The target is an energy transducer TonB family protein from Cystobacterineae.

Target sequence, whose residues are written without a prefix: MWIPTLVLCVLSATAEVPVTPPVPLEAPPPVLPAHVPPPEIPATVLLRVTIDTAGEVSHVEVRQTAGVHFDRAAMAAAVKWRFQPARRGDVPIEVRVDVPVTFVPPVHGHHLETVEASGHGP

Starting antibody Fv, with heavy (H:) and light (L:) chains each numbered sequentially: VH: QVQLKESGPGILQPSQTLSLTCSFSGFSLAKNKVGASWIRQPSGKGLEWLAHIYFKDKKFYNPSLKSRLKISKDTSNNQVFLKITSVDTADTATYYCVQQLEDYWGQGTSVTVSS VL: DIVLTQSPGSLAVSLGQRATISCRASESFGDDDNTPLHWYQQKPGQPPKLLIYRASDPDSGIPDRFSGSGSRTDFTLTINPVEADDVATYYCQQDDDTSQTFGAGTKLEIK

Computed backbone of the complex, before any changes:
Amino acid sequence: MWIPTLVLCVLSATAEVPVTPPVPLEAPPPVLPAHVPPPEIPATVLLRVTIDTAGEVSHVEVRQTAGVHFDRAAMAAAVKWRFQPARRGDVPIEVRVDVPVTFVPPVHGHHLETVEASGHGP
Amino acid sequence: QVQLKESGPGILQPSQTLSLTCSFSGFSLAKNKVGASWIRQPSGKGLEWLAHIYFKDKKFYNPSLKSRLKISKDTSNNQVFLKITSVDTADTATYYCVQQLEDYWGQGTSVTVSS
Amino acid sequence: DIVLTQSPGSLAVSLGQRATISCRASESFGDDDNTPLHWYQQKPGQPPKLLIYRASDPDSGIPDRFSGSGSRTDFTLTINPVEADDVATYYCQQDDDTSQTFGAGTKLEIK
Repeated sequence: MWIPTLVLCVLSATAEVPVTPPVPLEAPPPVLPAHVPPPEIPATVLLRVTIDTAGEVSHVEVRQTAGVHFDRAAMAAAVKWRFQPARRGDVPIEVRVDVPVTFVPPVHGHHLETVEASGHGP
Repeated sequence: QVQLKESGPGILQPSQTLSLTCSFSGFSLAKNKVGASWIRQPSGKGLEWLAHIYFKDKKFYNPSLKSRLKISKDTSNNQVFLKITSVDTADTATYYCVQQLEDYWGQGTSVTVSS
Repeated sequence: DIVLTQSPGSLAVSLGQRATISCRASESFGDDDNTPLHWYQQKPGQPPKLLIYRASDPDSGIPDRFSGSGSRTDFTLTINPVEADDVATYYCQQDDDTSQTFGAGTKLEIK
């Protein structure tokens, strides 16, 4: 078991306290309301997500809009996301991260596109 | 059908505390993980934002009124509250609760602070 | 503290003509690609309704004759052509996540 031992050695203290990023635990995809048509071209909402010391989303800001309906769907999903919190050393810290959320047009018969796409909900 | 219903005392005296309740129906604050805002409008005048509460209890207040305002919520009962201490006649207005993400507004509740 | 100044305070416009409402911010806010400036319509006896989202994006069901434009400090709501149903007061609003500010409103009347 050579990799775990190497990771422990690399985590040895340095002169500065390292910052580790948050890690997604649960990030359900956004769901468009049934009455909202899917986009004709990919639509990207850029969110700024505040992740608190418990790893929960405490605030969501739209940094780049893709229109009212896509922004609403992206924000509604992001408030439900959960993370392992960011840390400075062993101490959890609050961070703000920019998260792109892309809504793609439906692709009939194309499995890879429909598996990765955010669009209409179940 | 989503509805927001404000309720309050209607009339109060100066120096009393104004307590307002907003009740949501047809829309769950807990399920959607959202909060709400309070906005007021004196008769014949413009809109004034008072406060906002996020689902995780982060709160923001109009800076000019911050010392007199307290916003809170009870998500299990689908309610949001506002208190305004030490009211005077300038607090006479229609008070709206608002879920701004979805643009849901109540019909407003009229509050008069009698001199 | 951003102050929004609307002009004019009121205007009367003939049916079928263009109405132009200005909103000016005391300082620039938002980013190059995104400005959290919204327009609301309030008809007499009703709560306000969102009209234009983030300067230029109409909300669901808003007729094409409503449009918004502008950036940084200067924003415009245009109604063209004006119809009888448009008699209302129009408010601009900024939302910087920590506070909200409304303009004083512009009352639109017919003739």

All structures and binding effects here are model predictions, and experiments might show something different.

## Variant 1

What follows from changing H:lysine 56 to tyrosine, H:glutamate 102 to aspartate and L:aspartate 97 to asparagine together?

Computed binding drops sharply against the starting design, our reference, and the model cannot place the antibody reliably. In the reference, H:Lys56 in CDR-H2 lies against Ser58 and forms a salt bridge with Glu56, which tyrosine cannot make. H:Glu102 only grazes Arg72, while L:Asp97 rests on His59 and Glu61. Losing the lysine may matter, but the three edits cannot be separated.

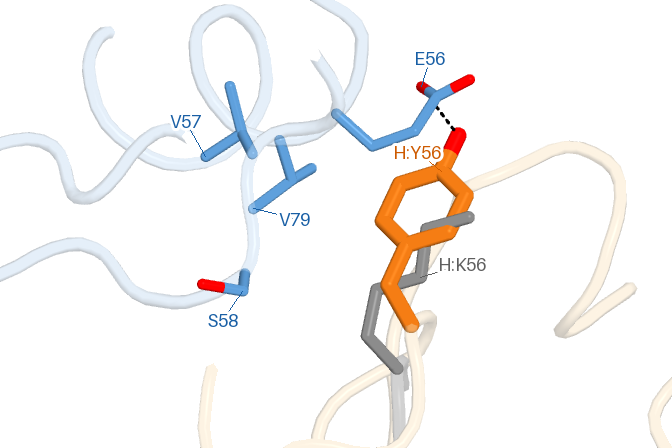
H:lysine 56 to tyrosine near Glu56, Ser58 and Val79, with the old side chain gray, the new one orange and target residues blue. Here and below, any dashes link polar atoms that lie close in one sampled model; the description keeps to bonds found in a majority of the models.

## Variant 2

How does H:lysine 56 to asparagine fare alone?

It gives a poorer predicted binder. Asparagine hydrogen bonds to the Ser58 backbone but gives up the salt bridge to Glu56, which pairs with H:Lys33 instead. These substitutes apparently do not make up for lysine's reach and charge at position 56.

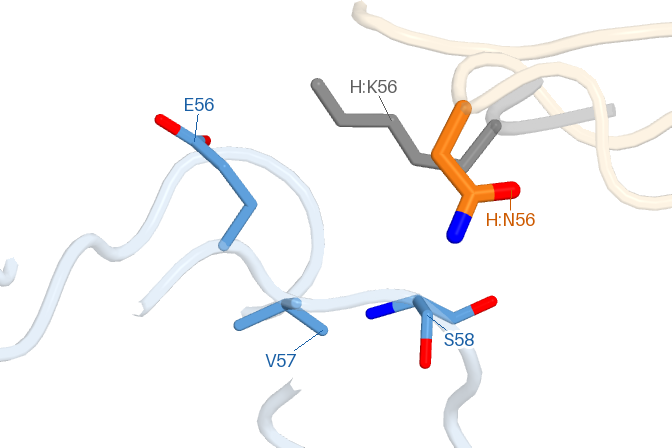
H:lysine 56 to asparagine beside Glu56, Val57 and Ser58.

## Variant 3

What is the combined effect of H:tyrosine 54 to tryptophan, H:phenylalanine 60 to serine and L:asparagine 34 to serine?

The modelled interaction gets stronger, and this variant becomes the reference. H:Trp54 keeps an aromatic ring against His59, on a target strand, and adds a hydrogen bond to it. L:Asp97 gains one to the same histidine, while H:Lys56 loses some packing against Glu56.

In CDR-L1, L:Ser34 gives up asparagine's bond to the Arg63 backbone and only brushes Val62 through Thr65. H:60 makes no lasting contact as either residue. The bonds to His59 are a plausible source of the gain, though no edit is tested alone.

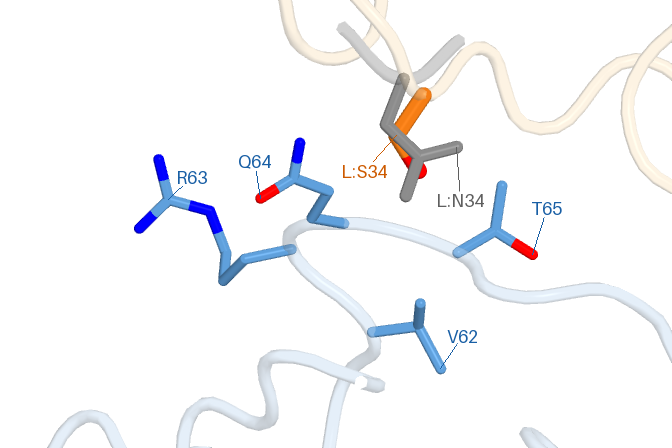
L:asparagine 34 to serine beside Val62, Arg63, Gln64 and Thr65.

## Variant 4

What happens with L:tyrosine 53 to asparagine and L:arginine 54 to threonine?

The pair is predicted to be strongly deleterious, leaving no dependable model of the complex. The framework residue L:Tyr53 normally covers Gly67 and Val68, where a target loop enters a helix, and hydrogen bonds to Asp71. Beside it, L:Arg54 lies along Val62 and Thr65. Shortening both probably strips away much of this contact surface.

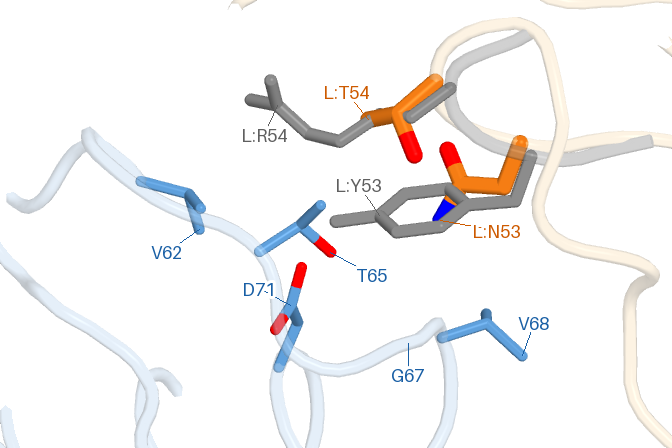
L:tyrosine 53 to asparagine and L:arginine 54 to threonine, overlaid on the reference pose near Val62, Thr65, Gly67, Val68 and Asp71.

## Variant 5

Does binding change with H:glutamate 102 to aspartate, L:serine 34 to aspartate and L:aspartate 59 to glutamate?

The set is predicted to be neutral, so the reference stays. L:Glu59 in CDR-L2 preserves the salt bridge to Arg72, suggesting that either acid can serve. H:Asp102 and L:Asp34 remain at the fringe of the interface, like the residues they replace.

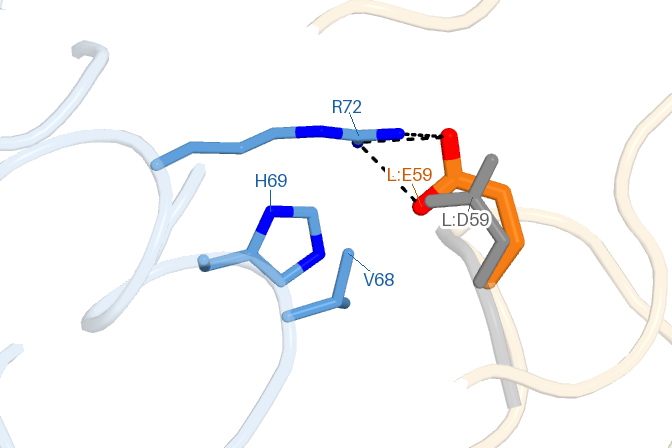
L:aspartate 59 to glutamate near Val68, His69 and Arg72.

## Variant 6

What comes of L:aspartate 31 to tryptophan with L:aspartate 57 to methionine?

Computed binding goes down. L:Trp31 lies against Arg48 and Arg63 but cannot replace aspartate's salt bridge to Arg63. L:Met57 touches Thr65, abandoning both Gly67 and a hydrogen bond to the Val68 backbone. Although L:Ser34 picks up a bond to the Arg63 backbone, exchanging two polar contacts for hydrophobic bulk seems costly, and either edit could be responsible.

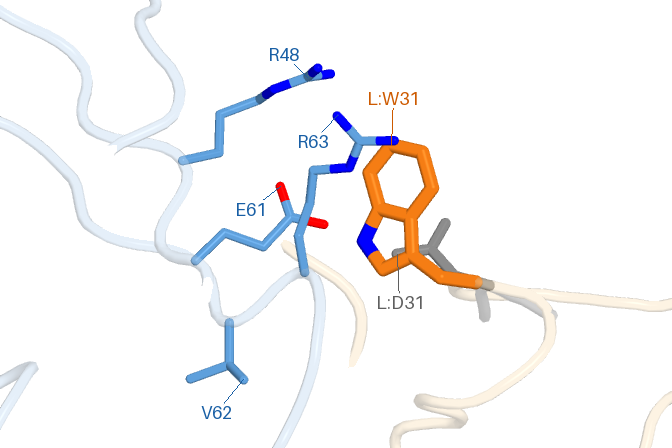
L:aspartate 31 to tryptophan among Arg48, Glu61, Val62 and Arg63.

## Variant 7

What does L:aspartate 57 to serine do by itself?

This edit is computed to be favorable and enters the reference. Serine retains the contact with Gly67 and the hydrogen bond to the Val68 backbone, while L:Ser34 settles against Gln64. Since the contacts at L:57 are unchanged, they do not explain the gain. A small neutral side chain may simply be easier to bury there than a carboxylate.

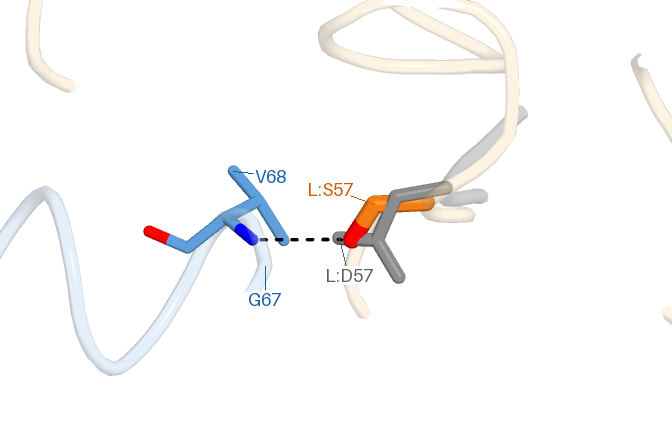
L:aspartate 57 to serine beside Gly67 and Val68.

## Variant 8

Where do H:serine 60 to histidine and L:aspartate 97 to glycine lead?

Computed binding is essentially unchanged, and neither edit is kept. Glycine in CDR-L3 loses the hydrogen bond and most of the contact with His59, but also removes a negative charge close to Glu61. These effects may cancel, helped by new contacts such as H:Trp54 with Val60 and a backbone bond between L:Asp33 and Thr65. H:His60 does not engage the target.

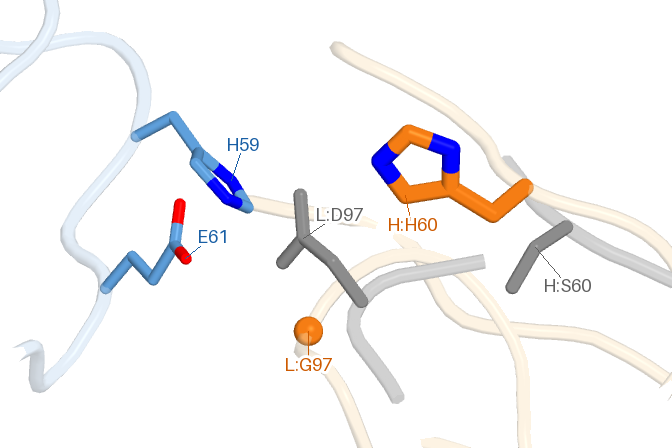
L:aspartate 97 to glycine and H:serine 60 to histidine, with the target's His59 and Glu61.

## Variant 9

How about H:lysine 56 to arginine with H:serine 60 to histidine?

The modelled interaction gets weaker. Arginine keeps the Glu56 salt bridge and the Ser58 contact, yet nearby H:Trp54 loses its hydrogen bond to His59. H:His60 again makes no lasting contact and was part of the neutral variant 8, so arginine is the likelier cause. Positive charge alone seems insufficient here, and the broader guanidinium group may disturb its neighbors.

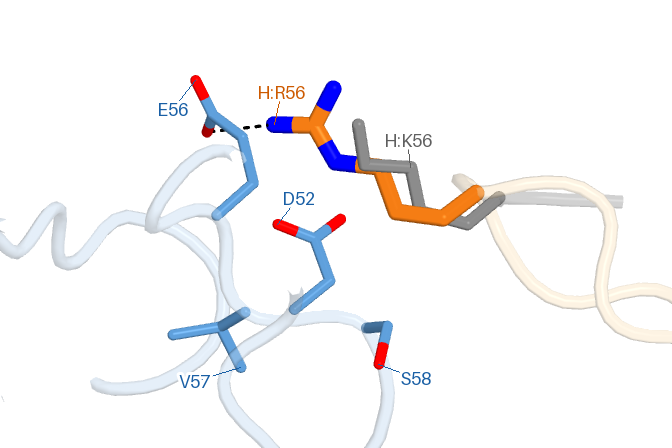
H:lysine 56 to arginine near Asp52, Glu56, Val57 and Ser58.

## Variant 10

What results from H:glutamate 102 to tyrosine and L:alanine 55 to valine?

The variant is a better predicted binder, and both edits join the reference. In CDR-H3, tyrosine lies against Arg72, which glutamate hardly reached, and its neighbor H:Leu101 extends its contact along the helix to Ala76. An aromatic ring offers arginine a broad surface, which could explain the gain. L:55 stays off the target, though an indirect contribution from valine remains possible.

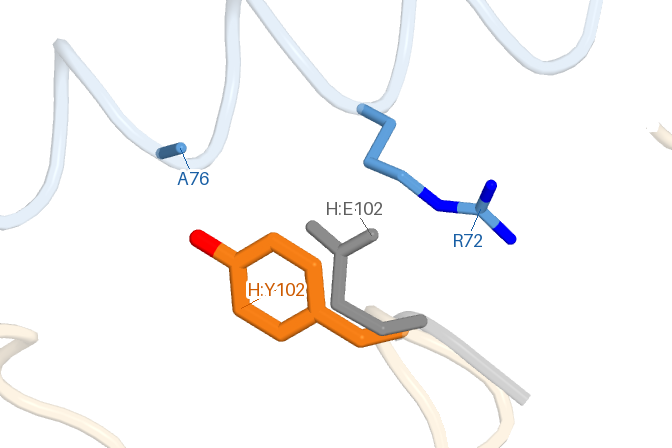
H:glutamate 102 to tyrosine near Arg72 and Ala76.

## Variant 11

What is the effect of H:lysine 33 to phenylalanine with L:serine 57 to glutamate?

Together they are computed to be highly unfavorable. H:Phe33 in CDR-H1 touches Val79 and Lys80 just as lysine did. L:Glu57, however, loses the bond to the Val68 backbone and only skims Gly67. L:Ser60 also loses the hydrogen bonds it makes to His35 and His69 in the reference, and H:Lys56 slips off Ser58. The longer acid may unseat CDR-L2, although phenylalanine could share the blame.

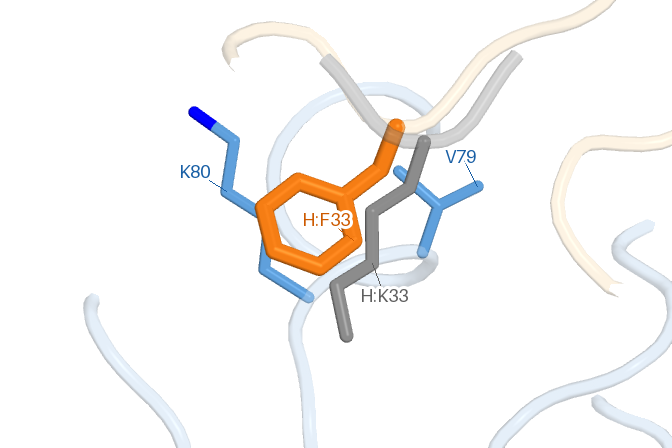
H:lysine 33 to phenylalanine beside Val79 and Lys80.

## Variant 12

What happens when L:serine 34 to aspartate, L:serine 57 to glutamate and L:aspartate 59 to glutamate are combined?

The result is a much poorer predicted binder. L:Asp34 shifts from Gln64 to Arg63, and L:Glu59 keeps the Arg72 salt bridge while touching Val68. Both were tolerated in variant 5, on an earlier reference, which points to L:Glu57. It still meets Gly67, but its bond to Val68 and both histidine bonds of L:Ser60 vanish again, consistent with a site suited to short polar side chains.

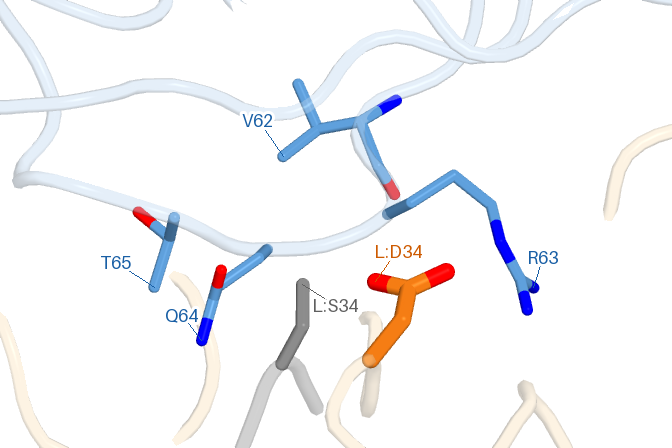
L:serine 34 to aspartate beside Val62, Arg63, Gln64 and Thr65.

## Variant 13

How do H:asparagine 32 to aspartate and L:aspartate 31 to glutamate perform?

The modelled interaction stays about level, and the reference is retained. H:Asp32 turns a glancing contact into a salt bridge with Lys80, L:Glu31 maintains the one with Arg63, and L:Ser34 bonds to the Thr65 backbone. Meanwhile H:Leu101 loses Ala76 and H:Tyr102 loses its packing on Arg72, which may offset the new charge pair.

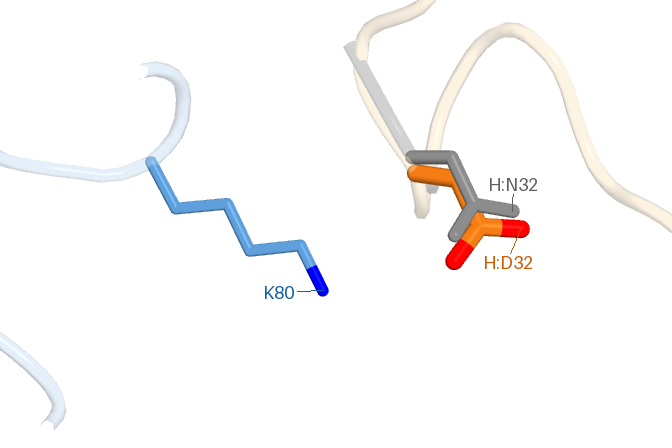
H:asparagine 32 to aspartate beside Lys80.

## Variant 14

What follows from H:tyrosine 102 to glutamate with L:tyrosine 53 to arginine?

Computed binding falls steeply, and no trustworthy pose emerges. The edits remove one ring from Arg72 and another from Gly67, Val68 and Asp71. Earlier references bound in the model with H:Glu102, so L:Arg53 is the stronger suspect. Arginine could in principle pair with Asp71, but probably cannot reproduce tyrosine's flat fit.

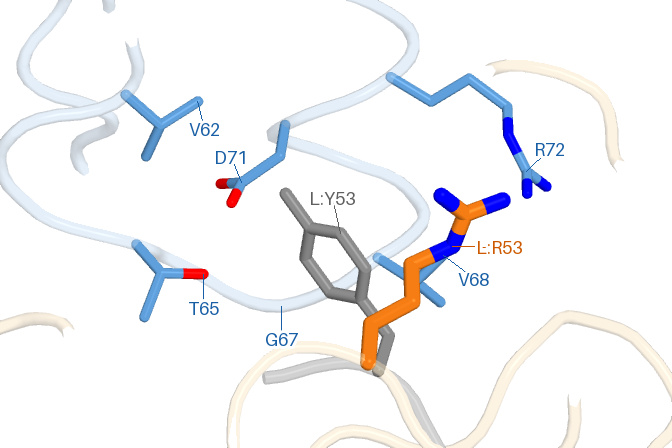
L:tyrosine 53 to arginine, overlaid on the reference pose near Val62, Thr65, Gly67, Val68, Asp71 and Arg72.

## What the target wants

The best design is variant 10, a far better predicted binder than the start, with a confidently modelled interface. It carries H:Trp54, H:Ser60, H:Tyr102, L:Ser34, L:Val55 and L:Ser57.

Its sequence: VH: QVQLKESGPGILQPSQTLSLTCSFSGFSLAKNKVGASWIRQPSGKGLEWLAHIWFKDKKSYNPSLKSRLKISKDTSNNQVFLKITSVDTADTATYYCVQQLYDYWGQGTSVTVSS VL: DIVLTQSPGSLAVSLGQRATISCRASESFGDDDSTPLHWYQQKPGQPPKLLIYRVSSPDSGIPDRFSGSGSRTDFTLTINPVEADDVATYYCQQDDDTSQTFGAGTKLEIK

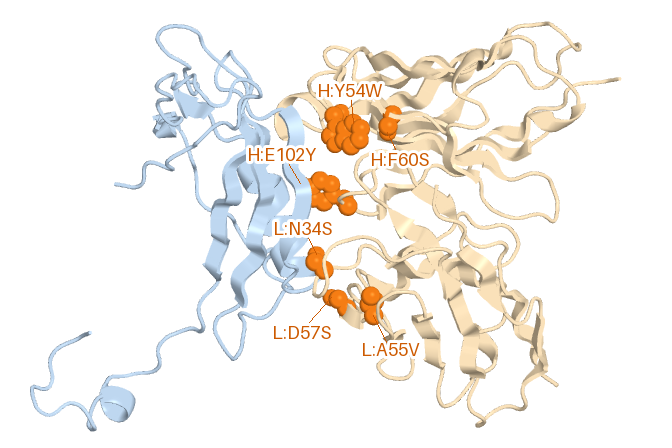
The final complex, with the target pale blue, the binder pale orange and side chains that differ from the start as orange spheres.

Around the target's helix, the predictions favor tyrosine at L:53, covering Gly67 and Val68 and bonding to Asp71, and a small neutral hydrogen-bonding residue at L:57. Arg72 is met by an acid at L:59, H:Leu101 and an aromatic ring at H:102. L:Ser60 bonds to His35 and His69, and H:Lys33 rests on Val79 and Lys80.

Along the strands and adjoining loops, they favor tryptophan at H:54 against His59, lysine at H:56 opposite Glu56, and either acid at L:31 opposite Arg63, with L:Arg54 kept against Val62 and Thr65. H:32, H:60, L:34 and L:97 appear more tolerant, though they were only changed in combinations.

The predictions argue against replacing L:Tyr53 or H:Lys56, and against long side chains at L:57, especially glutamate. They also show that an added salt bridge need not improve computed binding when packing is lost elsewhere.